Designing a minibinder for an acyl-CoA thioesterase from Salinibacterium

The starting design was an 84-residue helical minibinder that lay with its third and fourth helices against the target, an acyl-CoA thioesterase from Salinibacterium. All structures and binding outcomes here were predicted by computation, and none came from an assay.

Target sequence: MPGTYVVVVPLRWSDVDVNGHVNNARVATLLEEARVSWRSNAVIIDGIDSFGRSPFVASATTNYRRPVEYGSEFVVDVSIRAVGTSSYTMGFVARQSGQVVIDGSTVMVVVDDSGASRPLDQTERDYLERWAATGD

Starting binder: DFKYLTAEKLDKLTLKQREKLIKKYLKELEKEPDSRAKRSLASSIRYALAYFAYLARNGDPEEAKEIRRKAKKFLRRVEEILAQ

Folding the sequences together gives this model.
């Protein structure tokens, strides 16, 4: 099955509030770590050097399905849900103990050296398609 | 002073200075007790490593290959520290 990058994001006891749950603001940092992990792999391991110029986040959607709890691994599946002219949509599904706790997406816009949005090139588009989410 | 790692600042570094910067940040990452600050610093290290690969992309292929090889080692170290 093509298209899913799996990362375990370590939870630390300091991520947890007094109710034993990771609050929503901290969830955003956990998801960011998963996105950065995917990009680092693309550049450093897979050789997509143009992604080394950091994109910017144009929008993000996060659905809080179940409380995030300390004591179980926080496992994030990252995929690419859409590829535009200058942008791509990263999708994520985070699970603990087989249950979806968080899902959502982030739209990333690639930029040139001046910081202006630029078209994705064919190498980048081909790479993004390797991580495309399947319908099935 | 780690508020922002800008492209302009990173562009000025020699290869020796780049490695020194990464090693410094890795020592700080190991010592950082606050989870939020630790994740932020880890992200900064990953950004710098990826950006150095970006800077090398159109230059000498052997130099670019060596830069990526070193980046793999440092990236693995970041992952080890975060897993503790």
């Amino acid at each position: 099955m093509p298209g899913t990058y799996v990362v375990v994001v370590p939870l630390r006891w300091s991520d947890v509030d007094v109710n034993g749950h990771v609050n929503n603001a901290r969830v955003a940092t956990l998801l960011e770590e998963a996105r950065v992990s995917w990009r680092s792999n693309a550049v450093i391991i897979d050789g997509i050097d143009s992604f080394g110029r950091s994109p910017f986040v144009a929008s993000a959607t996060t659905n809080y399905r179940r409380p995030v709890e300390y004591g179980s691994e926080f496992v994030v599946d990252v995929s690419i849900r859409a590829v535009g002219t200058s942008s791509y949509t990263m999708g994520f599904v985070a699970r603990q103990s087989g249950q979806v706790v968080i899902d959502g997406s982030t739209v990333m816009v690639v930029v040139d050296d001046s910081g202006a949005s630029r078209p994705l090139d064919q190498t980048e588009r081909d790479y993004l398609e390797r991580w495309a989410a399947t319908g099935d | 002073d780690f508020k922002y790692l800008t492209a302009e600042k990173l562009d000025k570094l020699t290869l020796k200075q780049r490695e020194k910067l990464i090693k410094k940040y890795l020592k700080e990452l190991e010592k950082e007790p606050d989870s939020r600050a630790k994740r932020s610093l880890a992200s900064s290290i990953r950004y710098a490593l990826a950006y150095f690969a970006y800077l090398a992309r159109n230059g000498d292929p052997e130099e670019a290959k060596e830069i990526r090889r070193k980046a793999k080692k440092f990236l693995r170290r970041v992952e080890e520290i975060l897993a503790q």

Residues below belong to the binder unless labelled as the target's. One end of helix 3 met a charged patch, where Arg39 paired with target Asp15 and Glu33. At the other end, Tyr54 and Arg57 rested on the target's stretch from Asp49 to Arg53. Helix 4 covered target Ile44 with Ala71, Lys72 and Leu75. Each variant was made from, and compared with, the best design so far, called the incumbent.

1. Arg46Ile/Leu49Val/Leu82Phe changed an arginine lying against target Val36, a leucine grazing target Ile44, and a leucine whose backbone hydrogen-bonded to target Arg12. Once these swaps were made, the binder was predicted to grip far more loosely than the incumbent. Ile46 only brushed target Ser40 and Ile44, Val49 settled against target Ile44, and Phe82 found no lasting partner. Ser35, Lys38 and Arg39 also lost contacts, suggesting a poorer seat on the charged patch.

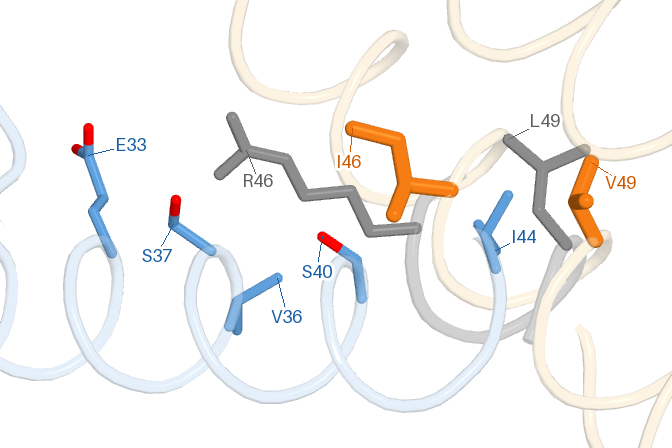
Arg46Ile and Leu49Val near target Val36, Ser40 and Ile44, with old side chains gray, new ones orange and target residues blue. The close-ups each come from a single predicted structure, whose polar contacts are dashed; only those that persist from model to model count as bonds in the text.

2. Leu49Ile/Ala50Glu/Leu75Thr replaced Leu49 at the edge of target Ile44, Ala50 on target Val43, and Leu75 on target Ser40 and Ile44. The variant was computed to be strongly affinity-lowering. No reliable bound arrangement emerged. A charge and a smaller polar side chain probably suited this hydrophobic surface poorly, since burying such groups strips away their water.

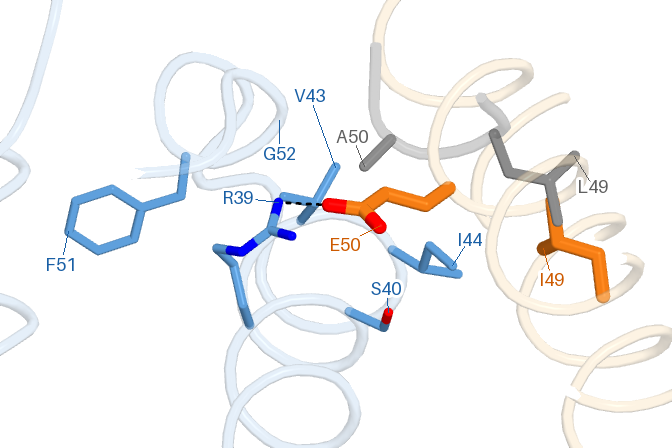
Ala50Glu and Leu49Ile near target Ser40, Val43 and Ile44.

3. Arg46Tyr/Tyr47Arg/Tyr54Trp altered Arg46 on target Val36, Tyr47 on target Ser54, and Tyr54, which covered target Ser50, Gly52 and Arg53 and hydrogen-bonded to target Asp113. Against the incumbent, it lost heavily on predicted binding. The binder could not be placed with confidence. Bulky new rings or a positive charge near target Arg53 may have interfered, but no contacts were available to tell.

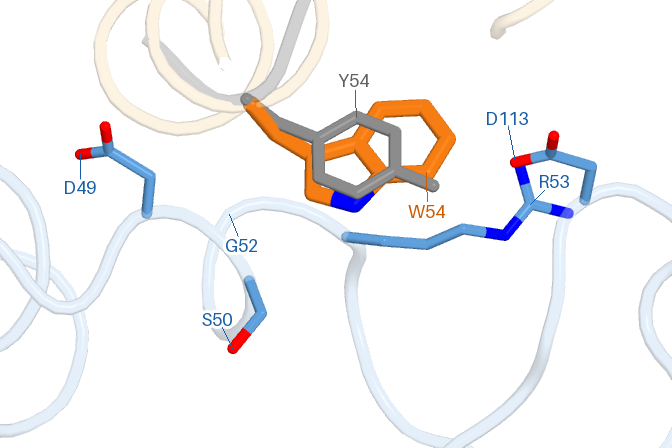
Tyr54Trp near target Ser50, Gly52, Arg53 and Asp113.

4. Arg46Lys/Tyr54Phe/Gln84Glu changed the same Arg46 and Tyr54, plus a terminal glutamine that skimmed target Arg12. Modelled binding was preserved, and the incumbent stayed. Lys46 still met target Val36, while Glu84 made no stable contact. Phe54 kept the ring's packing without the hydrogen bond to target Asp113, suggesting that the hydroxyl was dispensable here.

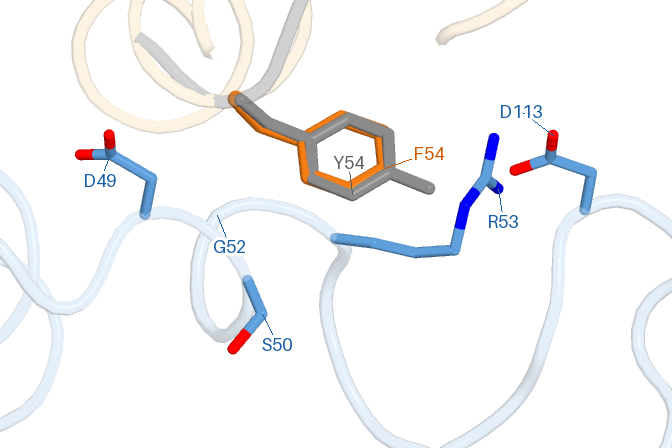
Tyr54Phe near target Ser50, Gly52, Arg53 and Asp113.

5. Arg57Ala shortened a side chain that leaned on target Asp49. For this variant, predicted affinity fell steeply relative to the incumbent. Ala57 still touched target Asp49, and contacts at the distant charged patch were rearranged, which did not readily explain so large a loss. The arginine's positive charge may have complemented the acidic surroundings of target Asp49 and Asp113.

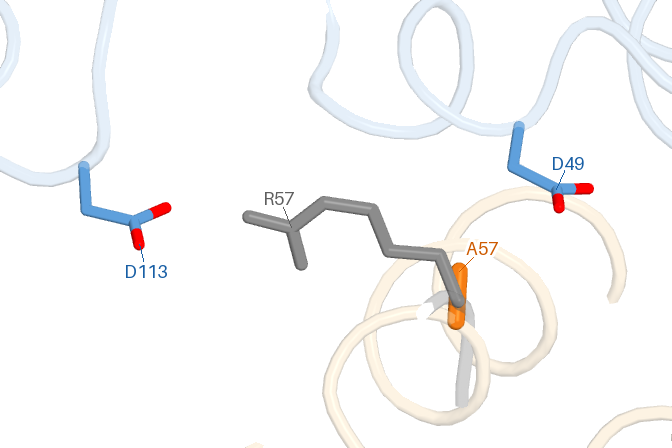
Arg57Ala near target Asp49 and Asp113.

6. Arg39Phe/Ala71Met/Lys72Val replaced Ala71 on target Ile44, Lys72 on target Ile44 and Ile45, and Arg39, which bonded to target Pro10, Asp15 and Glu33 but sat near the like charge of target Arg12. With these swaps, the binder was expected to grip more tightly, and it became the incumbent. The binder shifted: Phe39 lay against target Val9, Pro10 and Glu33, while Arg36 took over the bonds to the target's Pro10 backbone and Glu33. Met71 and Val72 both covered target Ile44. Better nonpolar packing probably helped, though no swap could be credited alone.

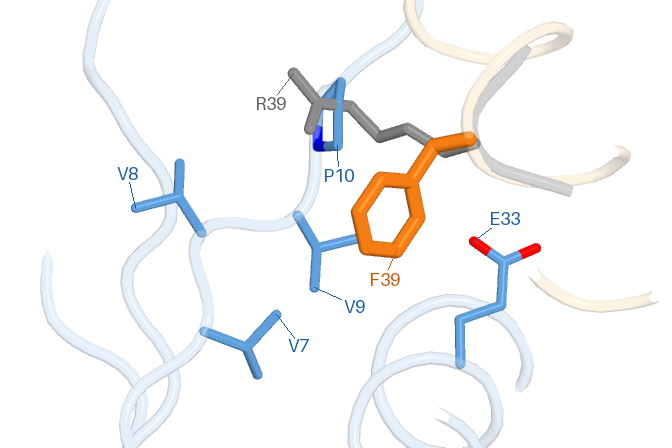
Arg39Phe near target Val9, Pro10 and Glu33, with the old binder laid onto the new pose.

7. Ser35Tyr/Arg36Glu/Tyr54Lys changed Ser35 on target Pro10, Arg36 in its salt bridge with target Glu33, and Tyr54 over target Gly52 and Arg53. The prediction classed this variant as sharply affinity-lowering. It yielded no trustworthy complex. Repulsion between Glu36 and target Glu33 was one plausible cause, and loss of the ring at position 54 another.

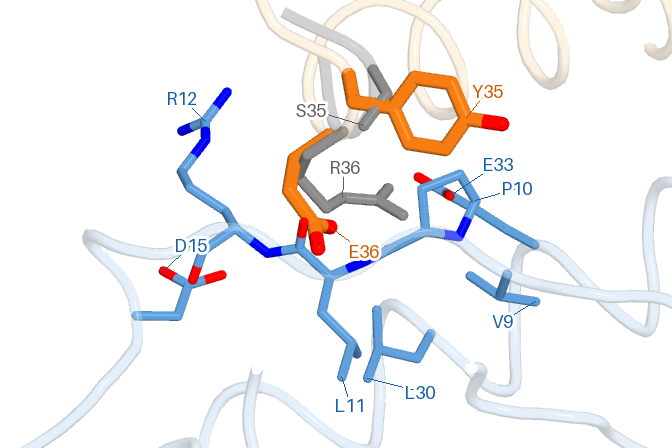
Arg36Glu and Ser35Tyr near target Pro10, Arg12 and Glu33, with the variant laid onto the earlier design's pose.

8. Ser35Gly/Leu49Gln/Tyr54Phe altered Ser35 on target Pro10, Leu49, now resting on target Ile44, and Tyr54 with its bond to target Asp113. Against the incumbent, it was predicted to lose by a wide margin. Gly35 lost touch with the target, Gln49 scarcely reached target Ile44, and Phe54 kept only its packing. Because Tyr54Phe had been tolerated in variant 4, suspicion fell on the helix-weakening glycine and the polar glutamine, although the binder had shifted since then.

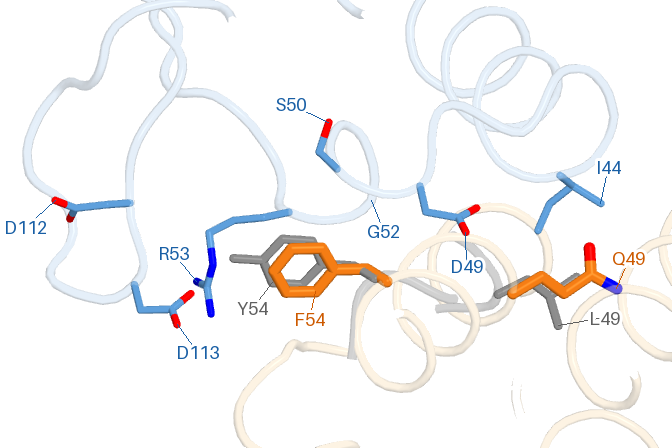
Tyr54Phe and Leu49Gln near target Ile44, Gly52, Arg53 and Asp113.

9. Asn58Lys changed a loop residue with no regular target partner. Predicted binding under this swap was preserved, and it was not carried forward. Lys58 formed a salt bridge with target Asp113 while Arg57 lost its own, so one cation apparently just substituted for another.

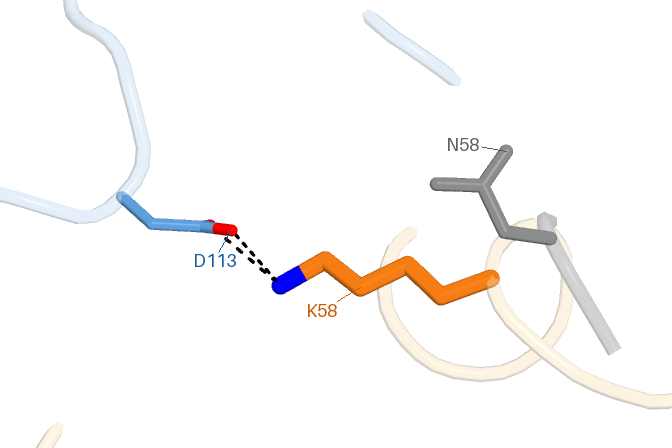
Asn58Lys near target Asp113.

10. Tyr4Val/Ala7Val/Tyr54His replaced Tyr4 on target Glu32 and Val36, the unengaged Ala7, and Tyr54 on target Ser50, Gly52 and Arg53. For this variant, computed affinity fell. Val4 made no lasting contact, and Val7 only grazed target Arg53. His54 hydrogen-bonded to the target's Asp113 and Asp49 backbone but left target Ser50. The packing lost with the tyrosines probably outweighed the added bond.

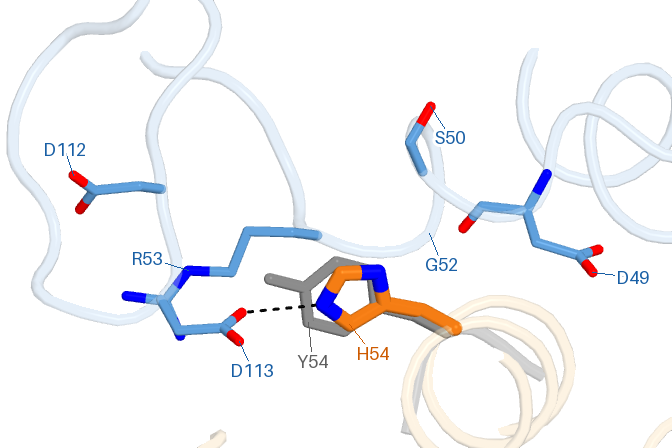
Tyr54His near target Asp49, Gly52, Arg53 and Asp113.

11. Asp34Trp/Arg36Tyr/Tyr51His changed Asp34, paired with target Arg12, Arg36, bonded to target Pro10 and Glu33, and Tyr51, which brushed target Gly52 and Arg53. Once the swaps were made, the binder was predicted to grip about as tightly as the incumbent, which stayed. Trp34 lay on target Ser14, Tyr36 lay on target Arg26, and His51 remained peripheral. Ser43 and Arg46 gained polar bonds to target Glu33, perhaps compensating for the missing arginine.

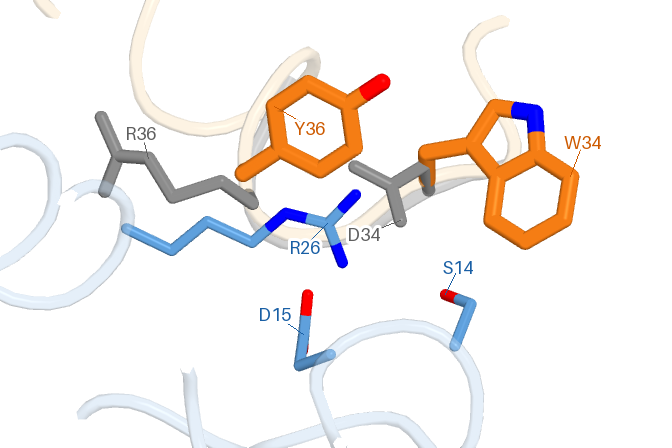
Arg36Tyr and Asp34Trp near target Ser14, Asp15 and Arg26, with the old binder laid onto the new pose.

12. Ala50Thr/Tyr54Phe/Arg57Ser altered Ala50 on target Val43, along with Tyr54 and Arg57, both bonded to target Asp113. The variant was predicted to be severely affinity-lowering. No dependable binding position was found. Losing Arg57 was a likely contributor, given variant 5, and the branched threonine may also have crowded target Val43.

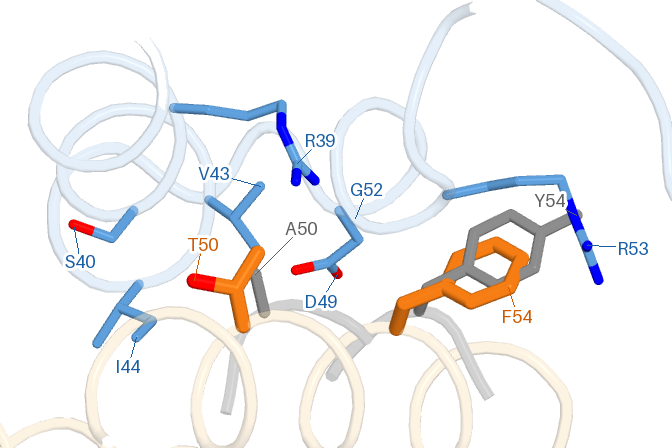
Tyr54Phe and Ala50Thr near target Val43, Gly52 and Arg53.

13. Glu79Tyr changed a helix 4 residue that had no consistent contact with the target. Against the incumbent, it tied on predicted binding and was not kept. Tyr79 lightly touched target Ser37 and Ser40, while Arg36 traded target Pro10 and Leu11 for target Ser14 and Asp15. The new ring probably lay too far out to add much.

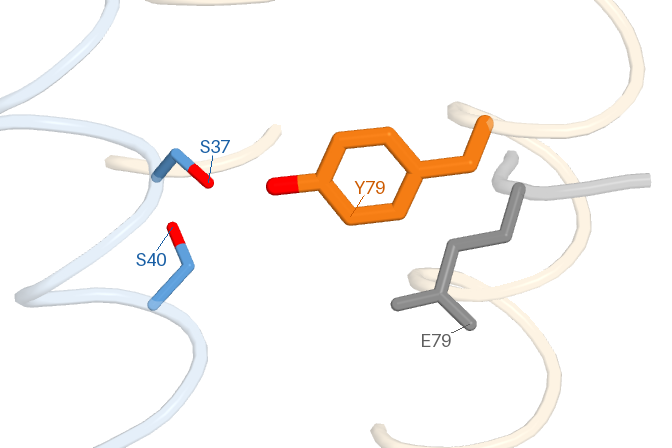
Glu79Tyr near target Ser37 and Ser40.

14. Ala7Glu replaced a helix 1 alanine that did not engage the target. Modelled binding under this swap was improved, and the variant became the incumbent. Glu7 formed a salt bridge with target Arg53 and a hydrogen bond to the backbone of target Ser54. Elsewhere, Asp1 paired with target Arg26. The longer, acidic side chain probably helped by reaching a target loop that alanine could not.

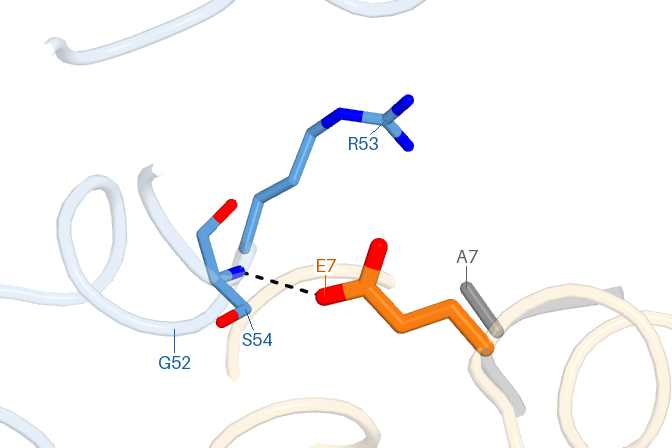
Ala7Glu near target Gly52, Arg53 and Ser54.

15. Phe39Arg/Ser43Arg/Tyr47Ile changed Phe39 on target Val9, Pro10 and Glu33, Ser43 on target Glu33, and Tyr47 on target Ser54. For this variant, expected affinity fell relative to the incumbent. Arg39 paired with target Asp15 and Glu33, Arg43 paired with target Glu32 and Glu33, and Ile47 met target Val36. The salt bridges apparently did not repay the lost aromatic packing and Arg36's broken bond to target Pro10.

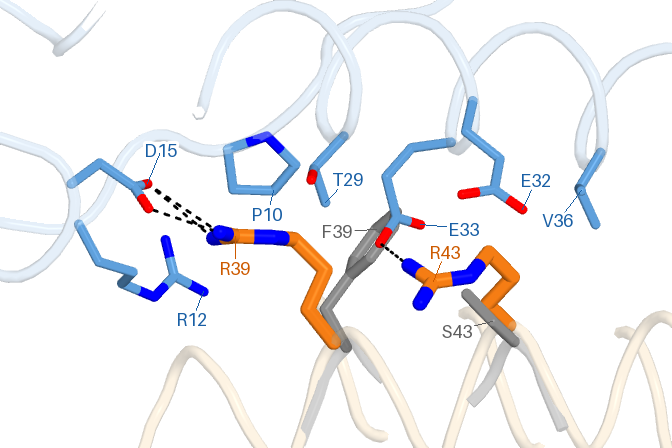
Phe39Arg and Ser43Arg near target Asp15, Glu32 and Glu33, with the old binder laid onto the new pose.

16. Tyr51Phe removed the hydroxyl from a ring now resting on target Arg53. With this swap, the binder was expected to hold about as tightly as the incumbent, which was retained. Phe51 kept the contact, so the ring seemed sufficient. Glu7 now lay against target Arg53 without a salt bridge, suggesting that its benefit did not rest on that pairing alone.

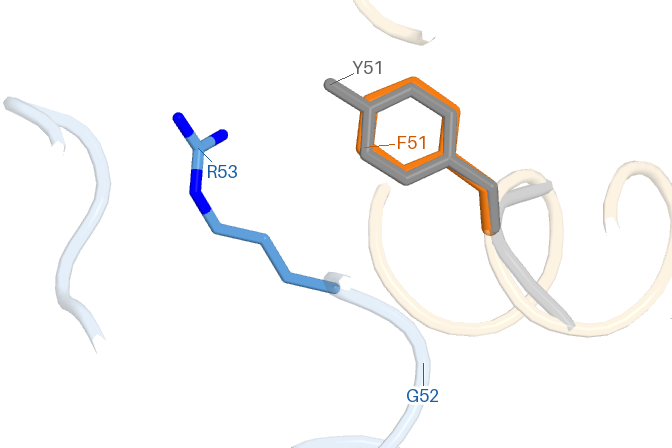
Tyr51Phe near target Gly52 and Arg53.

17. Asp1Ile/Arg36His/Arg46Gln replaced Asp1, paired with target Arg26, Arg36, which spanned target Pro10, Leu11, Arg12, Leu30 and Glu33, and Arg46, now on target Ser37 and Ser40. Against the incumbent, it lost badly on predicted binding. Ile1 disengaged, His36 contacted only target Arg12, and Gln46 touched target Ser40 without the former hydrogen bond. Thinning several polar contacts at once probably caused the loss.

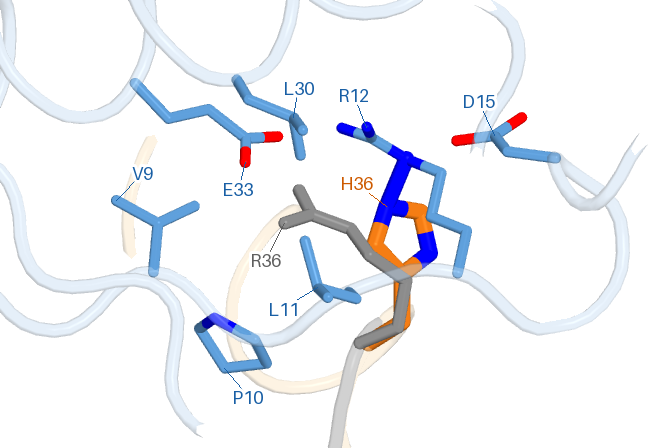
Arg36His near target Pro10, Arg12, Leu30 and Glu33.

The best design overall was variant 14, which carried Ala7Glu/Arg39Phe/Ala71Met/Lys72Val and was predicted, with a confidently modelled interface, to bind far better than the start.

Final binder: DFKYLTEEKLDKLTLKQREKLIKKYLKELEKEPDSRAKFSLASSIRYALAYFAYLARNGDPEEAKEIRRKMVKFLRRVEEILAQ

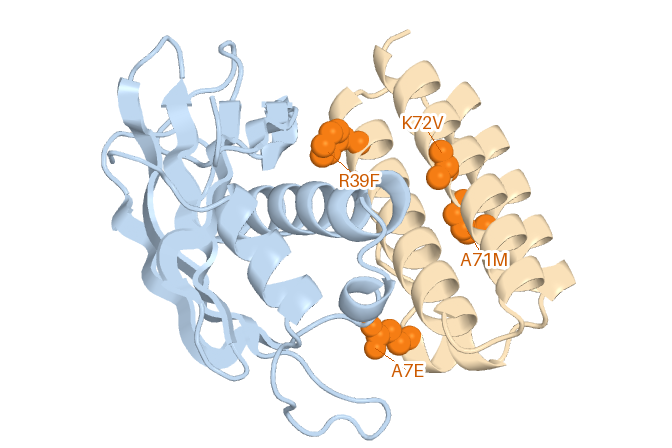
The whole final complex, with the target pale blue, the binder pale orange and the side chains that differ from the start as orange spheres.

The predictions favored a binder anchored along helix 3, with Phe39 on target Val9 and Pro10, a small Ala50 against target Val43, and Tyr54 over target Ser50, Gly52 and Arg53. They also favored nonpolar residues at positions 49, 71, 72 and 75 around target Ile44. These preferences were inferred from combined swaps. The clearest evidence, from single swaps, supported Arg57 near target Asp49 and Asp113, and Glu7 beside target Arg53 and Ser54. Arg36 suited the charged patch, although tyrosine was tolerated there alongside other swaps.

The predictions disfavored shortening Arg57, and they went against variants that put polar residues on the target's Val43 and Ile44 patch or tryptophan, histidine or lysine at position 54. Even phenylalanine there was tolerated in only one combination. Added salt bridges did not reliably raise predicted affinity when they displaced an existing partner or came at the cost of packing.